Researcher: The target is the bacterial cysteine metabolism repressor: MKVSTRGRYALRLMLDLALNNTGEPVRLKDVAKRQEISEKYLEQIISILNKAGFVKSVRGPAGGYSLKRKPEEYTVGMILRLTEGSLAPVDCVEDGADCGREDQCVTVMLWKKLNDAINSVVDNITLADLVEWQMQKSNEYVI

The starting minibinder is: GEEEAELKTPAFSDAMFYAVNQVDEGKMSLEQVLAYLIEKGLSPFQRKVIMEPARMRAAKVAAAQ

Backbone model:
Amino acid sequence: MKVSTRGRYALRLMLDLALNNTGEPVRLKDVAKRQEISEKYLEQIISILNKAGFVKSVRGPAGGYSLKRKPEEYTVGMILRLTEGSLAPVDCVEDGADCGREDQCVTVMLWKKLNDAINSVVDNITLADLVEWQMQKSNEYVI
Amino acid sequence: GEEEAELKTPAFSDAMFYAVNQVDEGKMSLEQVLAYLIEKGLSPFQRKVIMEPARMRAAKVAAAQ
Repeated sequence: MKVSTRGRYALRLMLDLALNNTGEPVRLKDVAKRQEISEKYLEQIISILNKAGFVKSVRGPAGGYSLKRKPEEYTVGMILRLTEGSLAPVDCVEDGADCGREDQCVTVMLWKKLNDAINSVVDNITLADLVEWQMQKSNEYVI
Repeated sequence: GEEEAELKTPAFSDAMFYAVNQVDEGKMSLEQVLAYLIEKGLSPFQRKVIMEPARMRAAKVAAAQ
């Protein structure tokens, strides 16, 4: 599994919205400036997030985007699977996959272990955890 | 593909957020989550995508007890 640029930037966009979750919509221009990602590319990503119901939009000059839910409700895996589809390292470990060799190929056990490890990381880390990590890093520089 | 498009709907996202939160709060078992997702009419692929994080959160909750 290799996380695409779309997946990495979706995480950074969602994290930026969480860090700026003050009750007012966040403008993509401000995200683009803070994250050093082109606004045009962020528009592509936010369209996916908005269509899926991960964010809500407010139209008009004071408009923008905000999280639809609390940061602790979003796992990293939810965001990545939305942009990547599957996070499985190989197809034969996905639920519903049938490679026809499962009972004769011990390497499937290896791939299942790797898949479980991936899921245990991305499904147990939330957007709120990433916010906390960011705040801890920022406090290191204050001292 | 058509499976990836299934993940980009509010109906899928609402069910996913609800189910995973209920597991995280200890209010639903994995069996109850699966029944809920079937009742909501989610496809086998949509249910698979939700059951992965649900299993991980259930394991985390069990380990904390």

How does it sit?

Modeller: All structures and changes in binding here are predictions, not measurements. On binder helix 1, M16, F17 and V20 cover a patch around target F54 and M78, while D14 pairs with target K68 and R69. Helix 3 reaches target E94, D95 and the stretch from N119 to N124. In the binder's opening loop, E4 touches target G85 and K8 touches target I48.

Researcher: What does K27→E/K48→E do to the binder?

Modeller: It ranks far worse, with no reliable pose. Binder K27, in a loop, has no steady contact, but K48 on helix 3 forms a salt bridge with target E94 and a hydrogen bond to the D95 backbone. Those acids would probably repel glutamate.

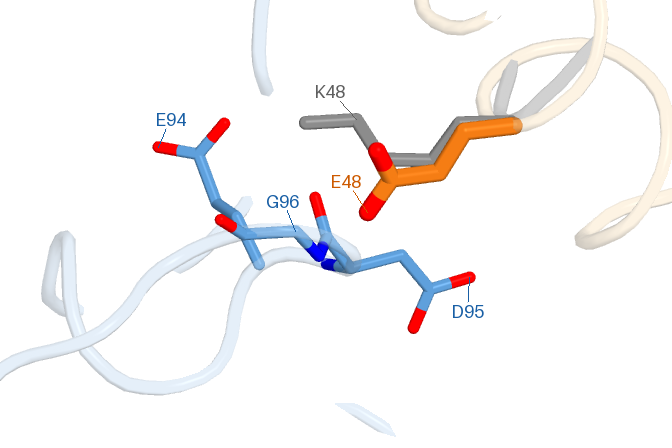
K48→E overlaid on the parent pose by target E94 and D95, with the old side chain gray, the new orange and target residues blue. Here and below, any dashes link polar atoms that lie close in one sampled model; the text goes by what most predictions agree on, which may be fewer bonds.

Researcher: And F17→S/M56→V?

Modeller: This mutant also ranks far worse and cannot be placed confidently. Binder F17 nestles among target F54, R69, E73, Y74 and M78, while M56 on helix 3 lies against target N119, S120 and D123. Smaller side chains could leave gaps at either site.

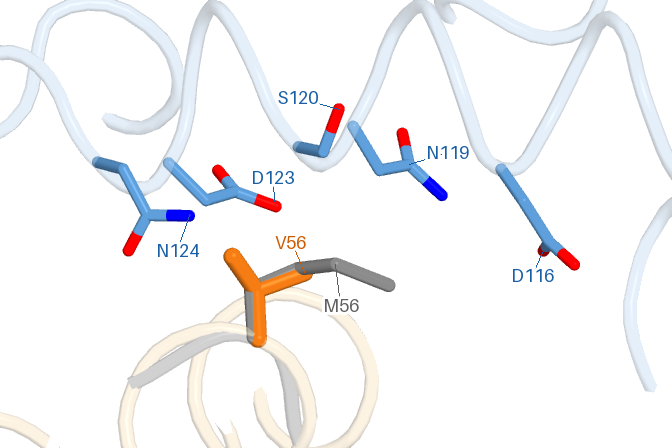
M56→V overlaid on the parent pose by target N119, S120 and D123.

Researcher: What about E4→L/K8→Q in the opening loop?

Modeller: That ranks far better and becomes the parent. Binder L4 rests on target T83 instead of G85. Binder Q8 keeps the contact with target I48 and adds L82, hydrogen-bonding to its backbone. Uncharged side chains may suit this partly nonpolar surface, though neither replacement is isolated. Elsewhere, binder V49 gains target R81, while the bonds from D14 to target K68 and from K48 to target D95 disappear.

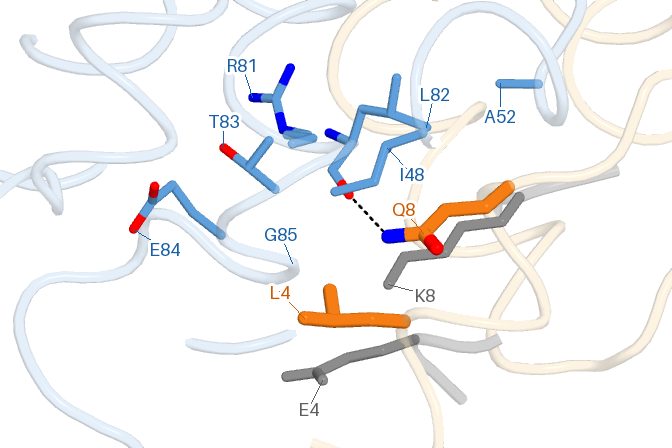
E4→L/K8→Q beside target I48, L82, T83 and G85.

Researcher: How does R55→H/R57→K on helix 3 fare?

Modeller: It ranks worse. Binder position 55 has no steady contact in this parent or the mutant. Binder R57 hydrogen-bonds to target N124 and the D123 backbone, whereas lysine only grazes them, suggesting that positive charge cannot substitute for arginine's branched donor group.

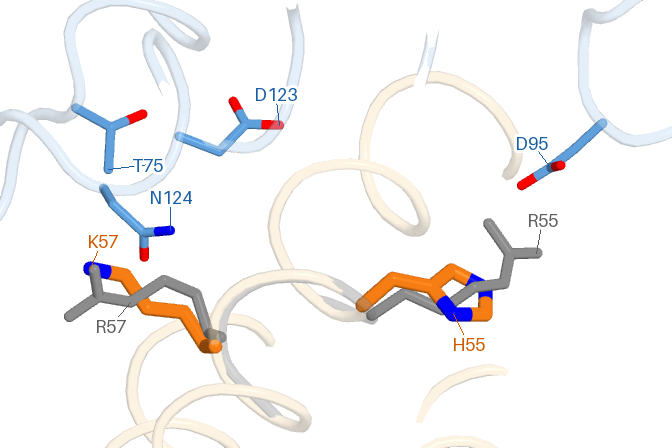
R55→H/R57→K with target D95, D123 and N124.

Researcher: And L4→Y/L7→Y in the loop?

Modeller: The pair ranks worse. Binder Y4 trades target T83 for G85 and S86, and Y7 loses leucine's faint contacts. Binder Q8 also leaves target I48, so the rings may displace the loop, despite added helix 3 bonds to target N124.

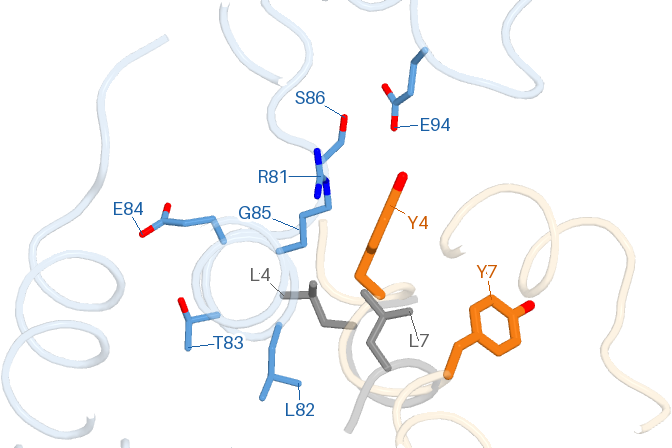
L4→Y/L7→Y near target T83, G85 and S86.

Researcher: What happens with L4→N/Q8→V?

Modeller: It ranks worse than the parent. Binder N4 gives up target T83 and takes over hydrogen bonding to the L82 backbone, which valine's side chain cannot do. Binder V8 touches target I48, K51, A52 and L82, but that broader contact apparently does not compensate.

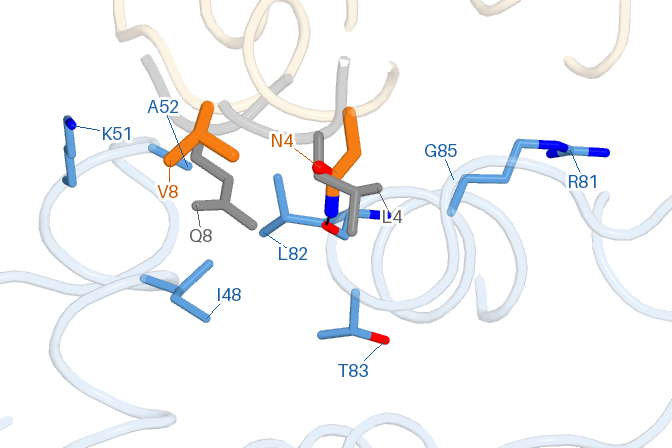
L4→N/Q8→V with target I48, L82 and T83.

Researcher: How about T9→S/F17→E?

Modeller: This ranks far worse, with no dependable pose. Binder T9, in the loop, only brushes target K51 and A52. The likelier cause is putting a charge where binder F17 covers nonpolar target F54 and M78.

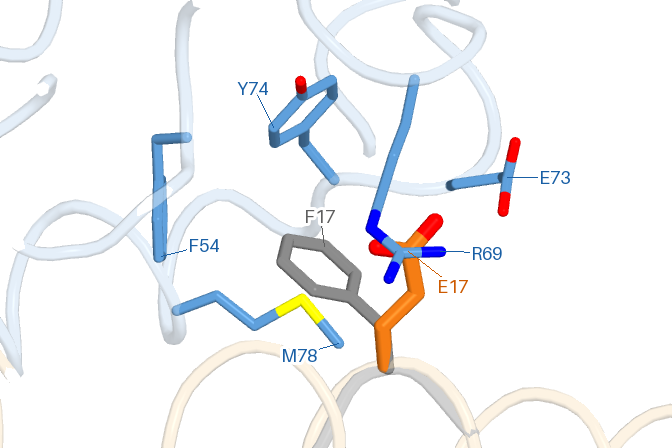
F17→E overlaid on the parent pose by target F54, R69 and M78.

Researcher: And F17→R/R55→K?

Modeller: Again the mutant ranks far worse, and its placement is uncertain. Binder R55 has no steady partner to lose, so suspicion falls on position 17, where flexible, charged arginine probably cannot reproduce the ring's packing.

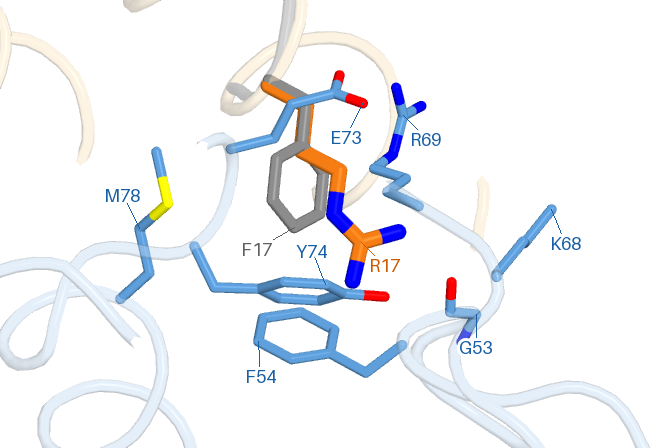
F17→R overlaid on the parent pose by target F54, R69 and E73.

Researcher: What does Q8→W/R57→N do?

Modeller: It ranks far worse. Binder W8 spreads over target A52, F54, R81 and L82, but loses I48 and the backbone bond. The short binder N57 reaches neither target D123 nor N124 steadily. Extra bulk seems a poor exchange for these hydrogen bonds.

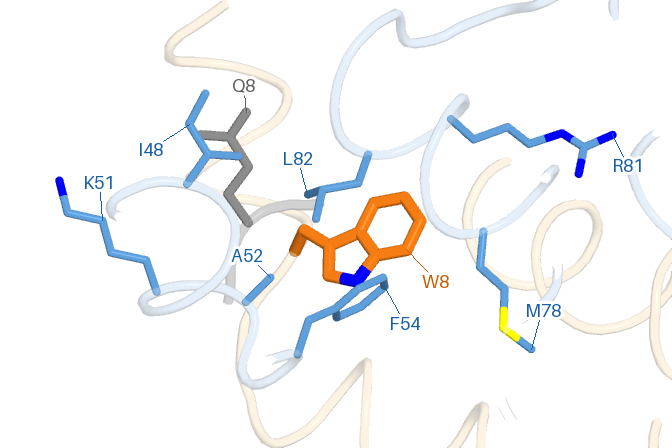
Q8→W among target A52, F54, R81 and L82.

Researcher: What of L4→E/L34→E?

Modeller: That ranks worse. Binder E4 only skims target T83, and Q8 loses target L82, although binder L7 and F45 gain contacts. Leucine at 4 may therefore help position Q8. Binder position 34 on helix 2 has no steady target contact either way, but a charge there could disturb the fold.

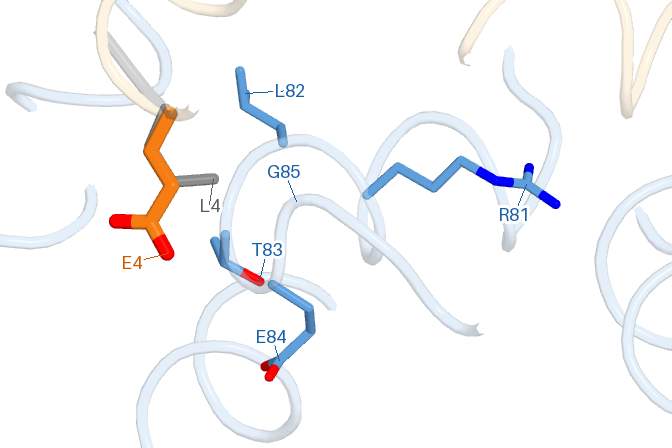
L4→E beside target T83, E84 and G85.

Researcher: And F17→V/R55→H?

Modeller: The mutant ranks worse. Binder V17 retains target R69 and M78 but loses F54, E73 and Y74, and binder M16 also leaves F54. Binder H55 makes no steady contact. Valine is nonpolar but probably too small, and new polar contacts elsewhere do not appear to make up for it.

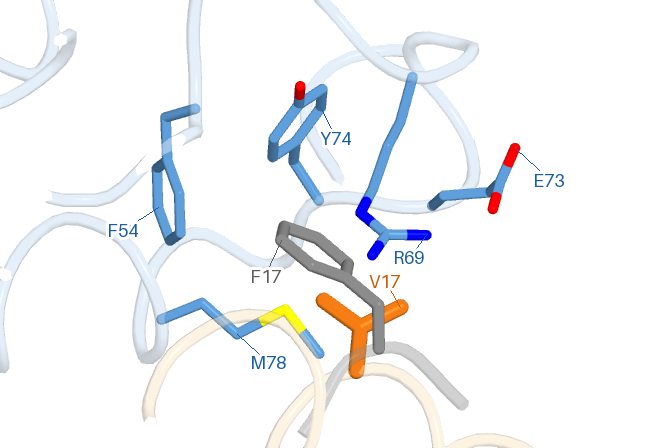
F17→V with target F54, R69 and M78.

Researcher: How does F17→L/V20→M on helix 1 compare?

Modeller: It ranks far worse and yields no trustworthy pose. Both parent residues touch target M78, so removing the ring while lengthening its neighbour may spoil their shared fit, even though both stay hydrophobic.

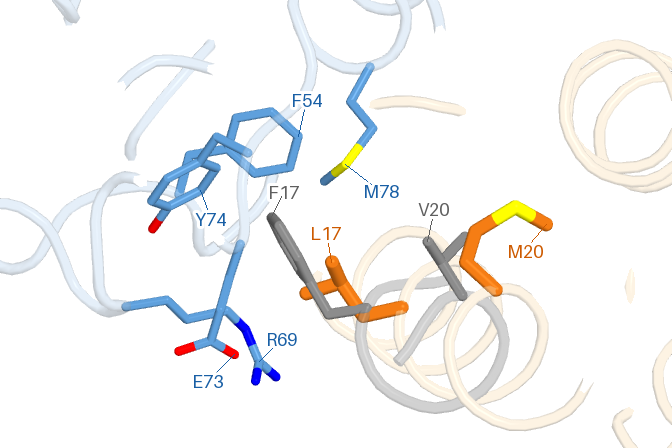
F17→L/V20→M near target F54, Y74 and M78.

Researcher: What about D14→S/R55→P?

Modeller: This too ranks far worse, without a reliable placement. Serine cannot maintain binder D14's salt bridge to target R69. Binder R55 has no steady contact, but proline could distort helix 3. Either replacement might be responsible.

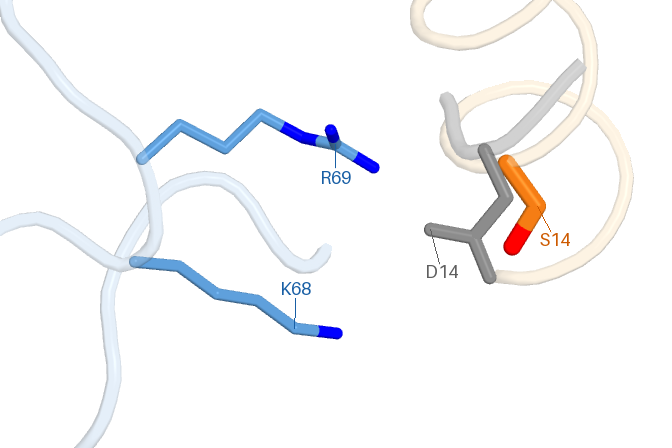
D14→S overlaid on the parent pose by target K68 and R69.

Researcher: And F17→Y/V20→L?

Modeller: Together they rank far worse. Binder Y17 keeps most of phenylalanine's partners but loses target F54, and L20 hardly reaches target M78. Binder Q8 and R57 lose their bonds to the target backbone, though other contacts appear. The added hydroxyl or the larger leucine may shift how the binder sits.

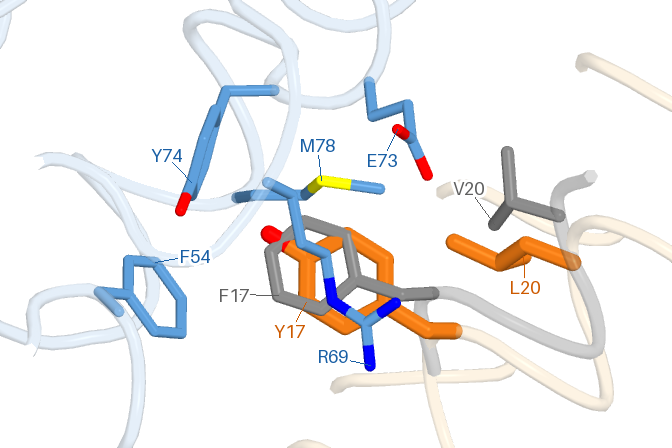
F17→Y/V20→L with target F54, Y74 and M78.

Researcher: What happens with E52→I/M56→Q on helix 3?

Modeller: It ranks better, and both replacements pass into the parent. Binder E52's salt bridge with target R81 gives way to I52 lying against R81 and N119. Binder Q56 keeps methionine's partners, target N119, S120 and D123, while R57 loses its bond to the D123 backbone. Isoleucine may suit arginine's hydrocarbon stem, and glutamine its polar surroundings, but their contributions cannot be separated.

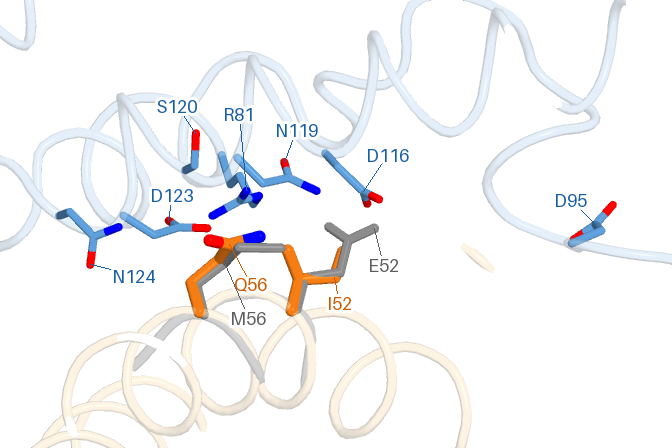
E52→I/M56→Q beside target R81, N119, S120 and D123.

Researcher: And P44→E/K60→R on the same helix?

Modeller: It ranks about level, so the parent stays. Binder position 44 has no steady contact either way. Binder R60 hydrogen-bonds to the backbone of target N124, which lysine only grazes, and R57 regains its bond to target D123. Binder K48 loses its salt bridge with target E94, perhaps cancelling those gains.

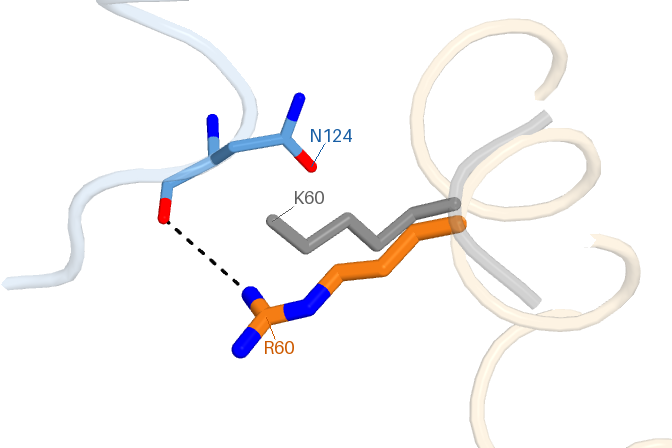
K60→R beside target N124.

Researcher: How does I52→W/R57→Y fare?

Modeller: That mutant ranks far worse. Binder W52 still meets target R81 and N119, but Q56 moves from N119 toward N124. Binder Y57 rests on target T75 in place of arginine's hydrogen bond to N124. Crowding by tryptophan, the lost bond or both could explain it.

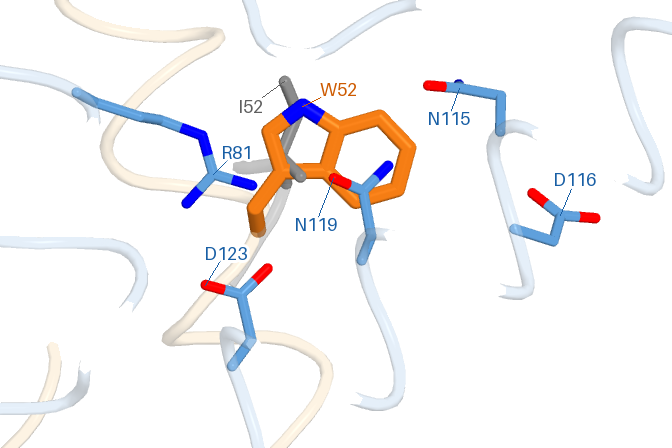
I52→W near target R81 and N119.

Researcher: Which design is best overall?

Modeller: The one carrying E4→L/K8→Q/E52→I/M56→Q, which ranks far better than the start in predicted binding and has a confidently modelled interface: GEELAELQTPAFSDAMFYAVNQVDEGKMSLEQVLAYLIEKGLSPFQRKVIMIPARQRAAKVAAAQ

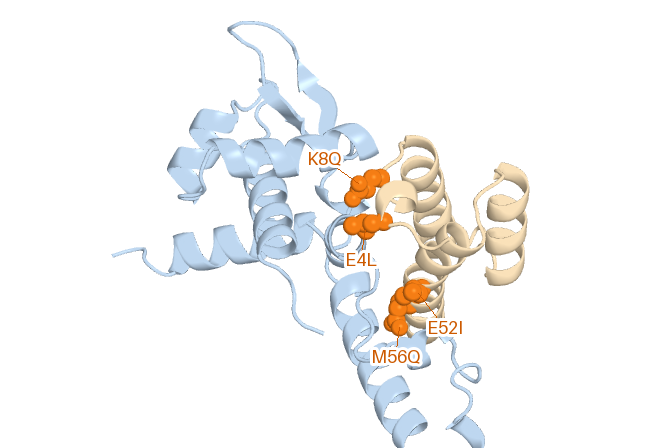
The final complex, with the target pale blue, the binder pale orange and side chains that differ from the start as orange spheres.

Researcher: What does this target want from a binder?

Modeller: The predictions favor a closely fitted nonpolar face on helix 1, with binder F17, M16 and V20 over the target's F54 and M78 patch. Beside it, binder S13 bonds to the target A52 backbone and D14 pairs with target R69. In the loop, they favor leucine at 4 against target T83 and glutamine at 8 bonding to target L82. On helix 3, they favor lysine at 48 facing target E94, isoleucine at 52 against target R81, glutamine at 56 along target N119 to D123, and arginine at 57 reaching target N124.

Because the replacements come in pairs, individual preferences remain inferences. Still, every mutant replacing binder F17 or R57 ranks worse or far worse. The predictions also discourage large rings at binder positions 4, 7, 8 and 52, an acid at 48 and proline within helix 3.